The target is the bacillithiol system redox-active protein YtxJ from Acidobacteriota.

Target sequence: MPANFVTIESLDSLDALFDRSFSHPVVIFKHSNSCGISAHVMEQIAGVDHVVNVVVVQTNRDISNAVETRTGHRHQSPQAFVIRNGKAVYHATHYGIDADAIDASLRP

Starting minibinder sequence: SNLDLENMSLKQLERVLRELAAEVAVKRAAAGEEDENADDSPKMVEEMVAYARRAVKKNGGVPSKRLMRYFRRQIRYMLAFLAAD

The predicted pose of the binder on its target:
């Protein structure tokens, strides 16, 4: 896993990330271990100069479901978000996920 | 198969990928396991090819080493699937 990637392993950690989004933007990436598209997109966004918080869907379905509830975006994998003020200000799925767009969403 | 993927151009890899996806689709249909949204489906291969066009353009008209590795990896996956019982 890329060095800037941090796995979200609890609902409490997810809640803390959404709370943090009121001060600093947060990147969330939904990853599927069984999906070649997901692995490729993960490699592409590893170049983003920011922490990427990863939900591994196969092992953390409850966290994945909570992301769907919090953002209002139906689950897909791979799926990427930038969260500001508790809301998704960037959302993309599959080959629509773009590292430069994520970087742009992270700038004030 | 005796494919030399390391010496293929992106266009050659795309052609192989399309041919394999058609074969995979036949095998999955025979097993009652069709999924048009699977990574190895003809639909998703066409989306992968479209993505490759954008990635090449963004990289100055040249496919990156990472893009080429991704195509080879997908082909190897499909070859393994077709060889399995």
């Amino acid at each position: 896993m890329p060095a800037n990637f941090v796995t979200i392993e609890s609902l409490d950690s997810l809640d803390a990330l959404f709370d943090r989004s009121f001060s600093h933007p947060v990147v969330i990436f939904k990853h599927s271990n069984s999906c070649g598209i997901s692995a490729h997109v993960m490699e592409q966004i590893a170049g983003v100069d920011h922490v990427v918080n990863v939900v591994v869907v196969q092992t953390n379905r409850d966290i994945s479901n909570a992301v769907e509830t919090r953002t209002g975006h139906r689950h897909q994998s791979p799926q990427a978000f930038v969260i500001r003020n508790g809301k998704a200000v960037y959302h993309a799925t599959h080959y629509g996920i773009d590292a430069d767009a994520i970087d742009a969403s992270l700038r004030p | 198969s005796n494919l030399d993927l390391e010496n293929m151009s992106l266009k050659q890899l795309e052609r192989v990928l399309r041919e394999l996806a058609a074969e995979v689709a036949v095998k999955r249909a025979a097993a009652g396991e069709e999924d048009e949204n699977a990574d190895d489906s003809p639909k998703m291969v066409e989306e992968m090819v479209a993505y490759a066009r954008r990635a090449v353009k963004k990289n100055g008209g040249v496919p990156s080493k990472r893009l080429m590795r991704y195509f080879r990896r997908q082909i190897r996956y499909m070859l393994a699937f077709l060889a399995a019982d």

All structures and outcomes here are computed, with each verdict resting on how a predicted interface is rated and none on a laboratory measurement.

## Candidate 1: R66K

The mutation R66K, in the binder's third helix, leaves computed binding about the same. Arginine rests against target H40, whereas lysine only grazes target E43 and Q44, and binder Y70 loses its contact with target G36. The lost packing appears to count for little in this setting, perhaps because the positive charge is kept. The starting design remains the running best.

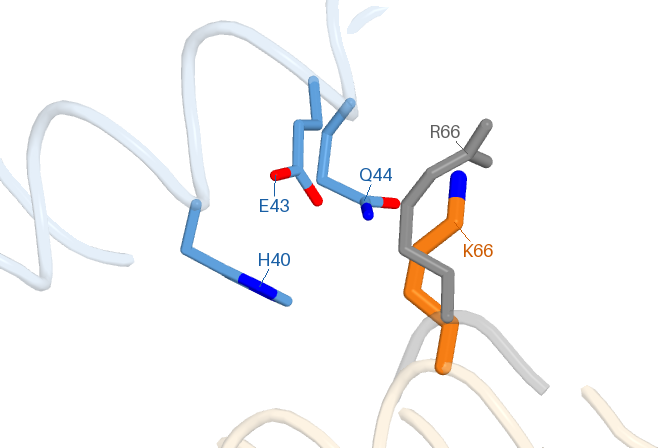
R66K near target H40, E43 and Q44, with the old side chain in gray, the new one in orange and target residues in blue. Each close-up shows one of several predicted models, with close polar atoms joined by dashes; the text goes by what most predictions agree on, which may be fewer bonds.

## Candidate 2: D39L

D39L, in a binder loop, is expected to reduce affinity and is not kept. The aspartate lies against target I37 and hydrogen-bonds to the backbone of target G36 and I37. A leucine side chain cannot form such bonds, which may explain the loss, but the variant cannot be placed reliably on the target, so its contacts are unknown.

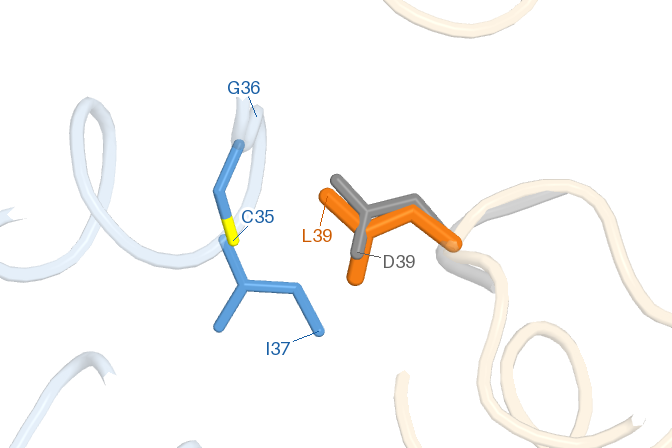
D39L, with the variant laid onto the earlier design's pose, beside target C35, G36 and I37.

## Candidate 3: Y70H

With Y70H in the third helix, computed binding goes up sharply. Like tyrosine, histidine packs against target H40 and Y95 and hydrogen-bonds to Y95, but it touches target I37 in place of G36. Further along the binder helix, R73 now meets target A39, Y77 meets target G36, and Q74 hydrogen-bonds to that glycine's backbone.

The smaller ring may let the helix settle more closely, apparently outweighing the loss of the salt bridges from binder K58 to target D98 and D100. This candidate becomes the running best.

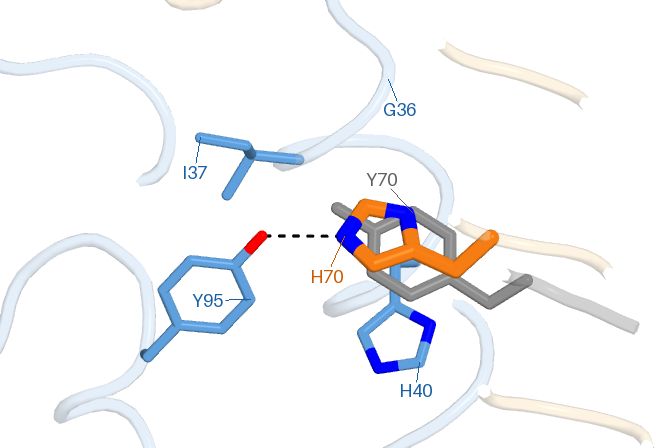
Y70H among target G36, I37, H40 and Y95.

## Candidate 4: Q74A

The candidate carrying Q74A, also in the third helix, is expected to be a weaker binder. Glutamine reaches the backbone of target G36 with a hydrogen bond, while alanine makes no lasting contact. Loss of that polar link is the likely cause, and the running best keeps Q74.

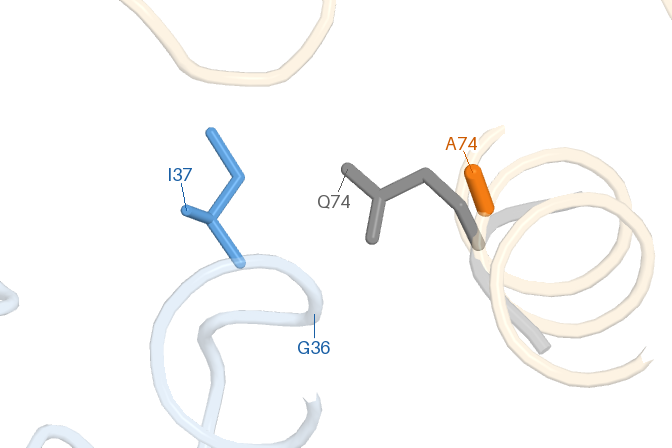
Q74A beside target G36 and I37.

## Candidate 5: L17A and M48L

Together, L17A in the first helix and M48L in the second are expected to enhance affinity. Position 17 has no steady contact with the target before or after. At position 48, methionine touches target I37 and Y95, and the shorter, branched leucine touches only Y95.

Elsewhere, binder M44 gains packing against target Y95, R54 hydrogen-bonds to that tyrosine's backbone, and K58 regains its salt bridge to target D98. Binder D39, R69 and R73 lose contacts with target C35, E43 and A39, respectively. A better fit around Y95 may underlie the gain, though neither mutation is tested alone. Both enter the running best.

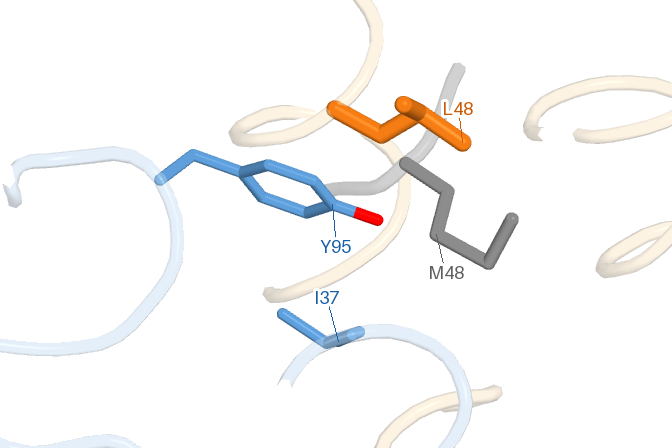
M48L beside target I37 and Y95.

## Candidate 6: R66Y and Q74H

Computed binding goes down steeply when R66Y and Q74H are made in the third helix. Binder R66 packs against target H40 and forms a salt bridge with target E43, but the uncharged tyrosine only brushes target H40 and Q44. Binder Q74, by now in only faint contact with the target, gives way to a histidine with no stable contact.

A new salt bridge from binder R69 to target E43 evidently does not compensate. Losing R66 is a plausible cause, although Q74H may share in it, and neither mutation is kept.

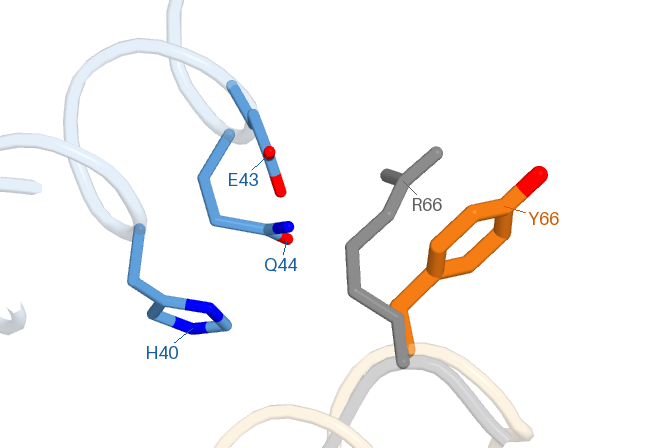
R66Y near target H40, E43 and Q44.

## Candidate 7: L48M and Y77E

Pairing L48M in the second helix with Y77E in the third is expected to give a stronger binder. The restored methionine lies against target Y95 as leucine does, and glutamate at 77 skims target G36 much as tyrosine does. The new packing is elsewhere, between binder R66 and target E43 and between binder R73 and target G36.

Contacts at the mutated positions do not explain the gain, and neither mutation can be credited alone. The running best now differs from the start by L17A, Y70H and Y77E.

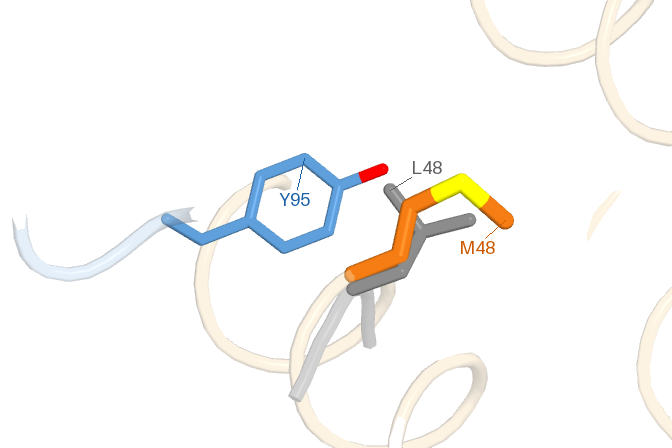
L48M beside target Y95.

## Candidate 8: E47M

E47M, in the second helix, makes no appreciable difference to predicted affinity. Both glutamate and methionine sit at the fringe of target Y95, which suggests that this position is too peripheral for the choice between a charged and a nonpolar side chain to matter. The running best keeps E47.

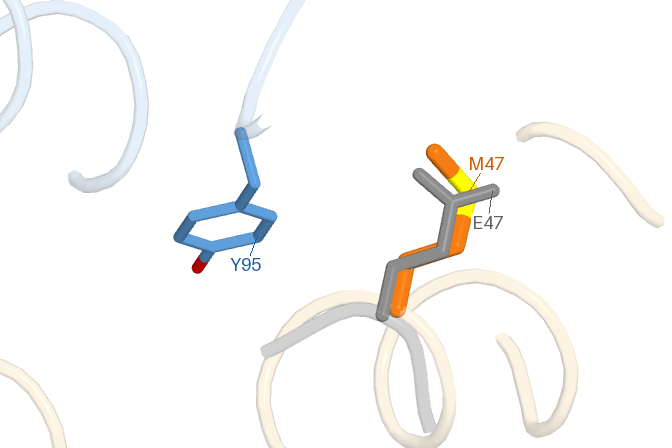
E47M near target Y95.

## Candidate 9: D39L and Q74V

The combination of D39L in the loop and Q74V in the third helix is expected to reduce affinity greatly. Aspartate here packs only against target I37, and leucine adds target C35 and H94. Valine keeps a glancing contact with target Y95 but loses glutamine's light touch on target G36 and I37. Binder E77 gains a hydrogen bond to the G36 backbone.

These contacts do not account for so large a drop. The loop may prefer aspartate, or the β-branched valine may suit the helix poorly. Both mutations are left behind.

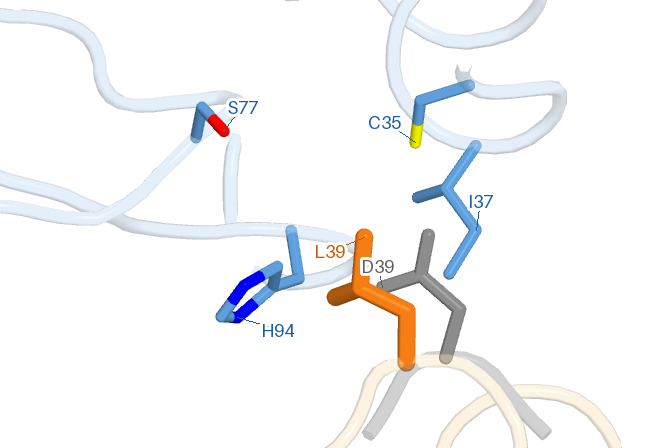
D39L with target C35, I37, S77 and H94.

## Candidate 10: M44F

M44F, in the second helix, sends computed binding far down. Methionine lies across target I37, H94 and Y95, whereas phenylalanine retains only H94. A flexible, unbranched chain can probably follow this uneven surface in a way that a rigid ring cannot, even though both are hydrophobic. M44 stays in the running best.

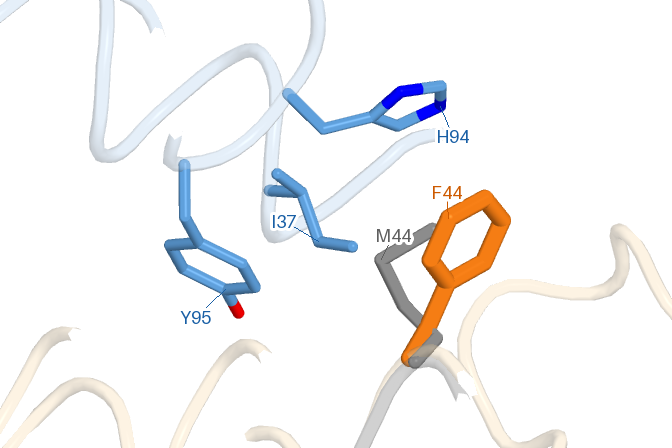
M44F among target I37, H94 and Y95.

## Candidate 11: R66K and H70N

With R66K and H70N in the third helix, the candidate is expected to be a much weaker binder. In the running best, R66 packs against target H40 and E43, forms a salt bridge with E43 and hydrogen-bonds to target Q44. Binder H70 touches target I37, H40 and Y95 and hydrogen-bonds to Y95.

The variant has no dependable predicted pose, so its contacts cannot be read. The neutral result for R66K alone casts suspicion on losing the histidine ring, but R66 is more engaged now than in the starting design, so either mutation could matter. Neither is carried forward.

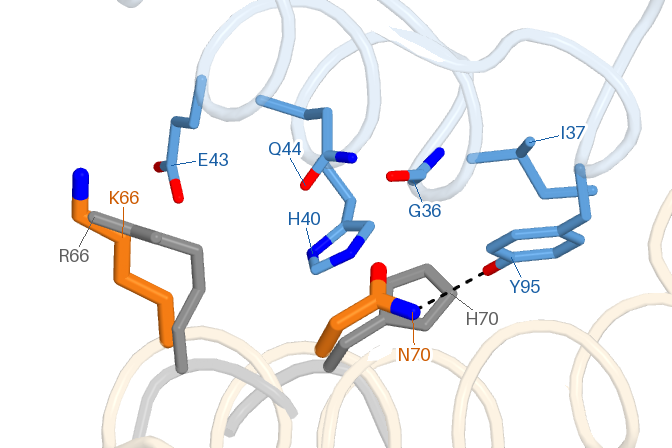
H70N and R66K with target G36, I37, H40, E43, Q44 and Y95.

## Candidate 12: Q74R and E77F

Q74R and E77F, both in the third helix, are expected to reduce affinity by a wide margin. Glutamine lightly touches target G36, I37 and Y95, and arginine grazes only G36. Phenylalanine gives up glutamate's marginal contact with that glycine.

Binder H70 also loses its packing against target I37, and binder R73 its packing against G36. The bulkier pair may disturb how the helix sits on the target, and the running best is unchanged.

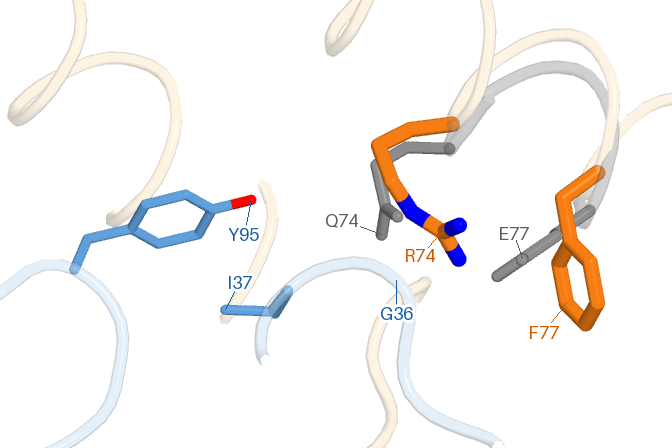
Q74R and E77F near target G36, I37 and Y95.

## Candidate 13: Y51H and A55M

Computed binding holds roughly level with Y51H and A55M in the second helix. Histidine reproduces tyrosine's hydrogen bond to target H40 and its packing against target H40 and Y95, so either polar ring seems able to serve. Methionine just reaches target Q44, where alanine has no steady contact, and binder R66 loses its packing against target E43. The pair is not adopted.

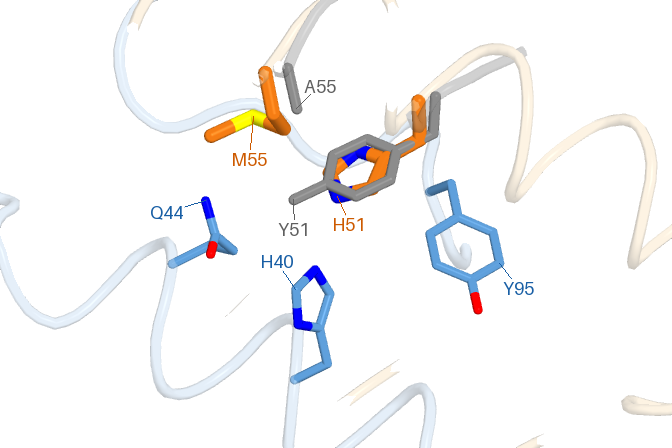
Y51H and A55M beside target H40, Q44 and Y95.

## Candidate 14: D39I

The loop mutation D39I is expected to yield a weaker binder. Isoleucine keeps aspartate's contact with target I37 and adds target C35, so packing does not explain the result. Taken with D39L, it suggests that aspartate's charge or its influence on loop shape is worth more than added hydrophobic surface. D39 is retained.

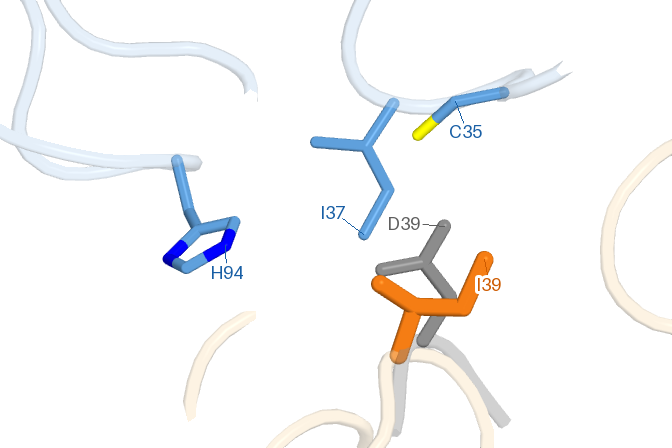
D39I near target C35, I37 and H94.

## Candidate 15: D39P and M48R

When D39P in the loop accompanies M48R in the second helix, computed binding goes down markedly. Proline still touches target I37, and arginine keeps methionine's packing against target Y95 while adding a hydrogen bond to it.

The contacts offer no reason for the loss. Proline may constrain the loop, or arginine may bring charge into a largely nonpolar patch, but the pair does not separate these possibilities. The running best stands.

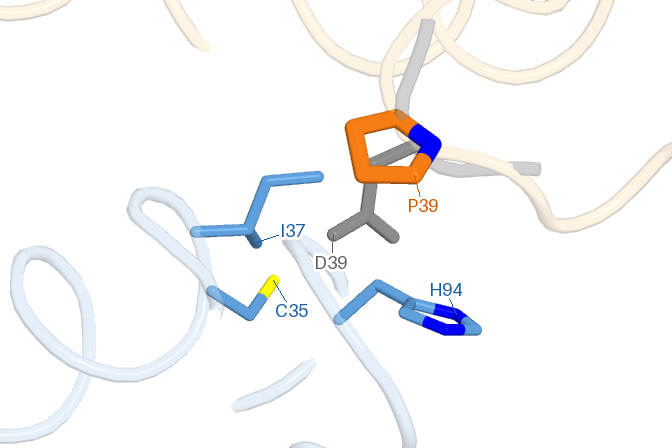
D39P beside target C35, I37 and H94.

## Candidate 16: R69Y and R73L

R69Y and R73L, in the third helix, are together expected to reduce affinity. Neither arginine nor tyrosine at 69 holds a contact with the target. Leucine at 73 loses arginine's packing against target G36, and binder R66 stops packing against target E43. Those losses, or the removal of positive charge near the acidic E43, could be responsible. Both arginines stay.

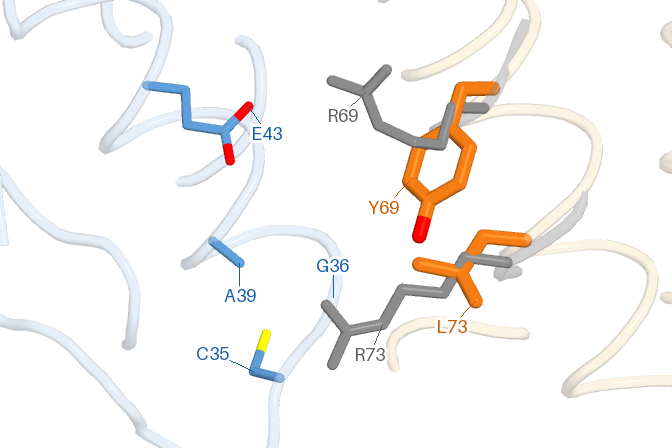
R73L and R69Y with target C35, G36, A39 and E43.

## The final design and what the predictions favor

Candidate 7 ranks best overall. It carries L17A, Y70H and Y77E, has a confidently predicted interface, and is expected to be a much stronger binder than the starting design.

Final sequence: SNLDLENMSLKQLERVARELAAEVAVKRAAAGEEDENADDSPKMVEEMVAYARRAVKKNGGVPSKRLMRHFRRQIREMLAFLAAD

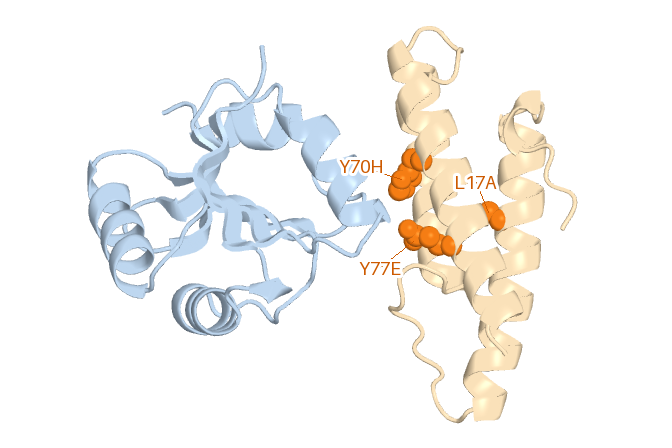
The whole final complex, with the target in pale blue, the binder in pale orange and side chains that differ from the start as orange spheres.

The predictions favor a binder that gathers around target I37, H40 and Y95. Binder position 70 touches all of them and does best, among the residues tried, with histidine, a compact ring that both packs and hydrogen-bonds. Position 51 appears to accept tyrosine or histidine against H40 and Y95. Flexible methionine is favored at 44, across target I37, H94 and Y95, while methionine or leucine at 48 supplies nonpolar contact with Y95.

Polar residues surround this center. In the final model, binder R66 engages target H40, E43 and Q44, and binder R73 rests against target G36. Binder R54 bonds to the backbone of target Y95, and binder K58 pairs with target D98 and D100, though neither position is tested by mutation. Aspartate at 39 and glutamine at 74 are favored despite their modest final contacts.

The predictions disfavor branched hydrophobic residues at binder position 39, phenylalanine at 44 and alanine at 74. Paired mutations also argue, less specifically, against replacing R66 or R73 in the later designs, putting arginine at 48, or adding bulk at 74 and 77. Extra contacts alone do not assure higher predicted affinity for this target, where side-chain shape and polarity appear to matter as much.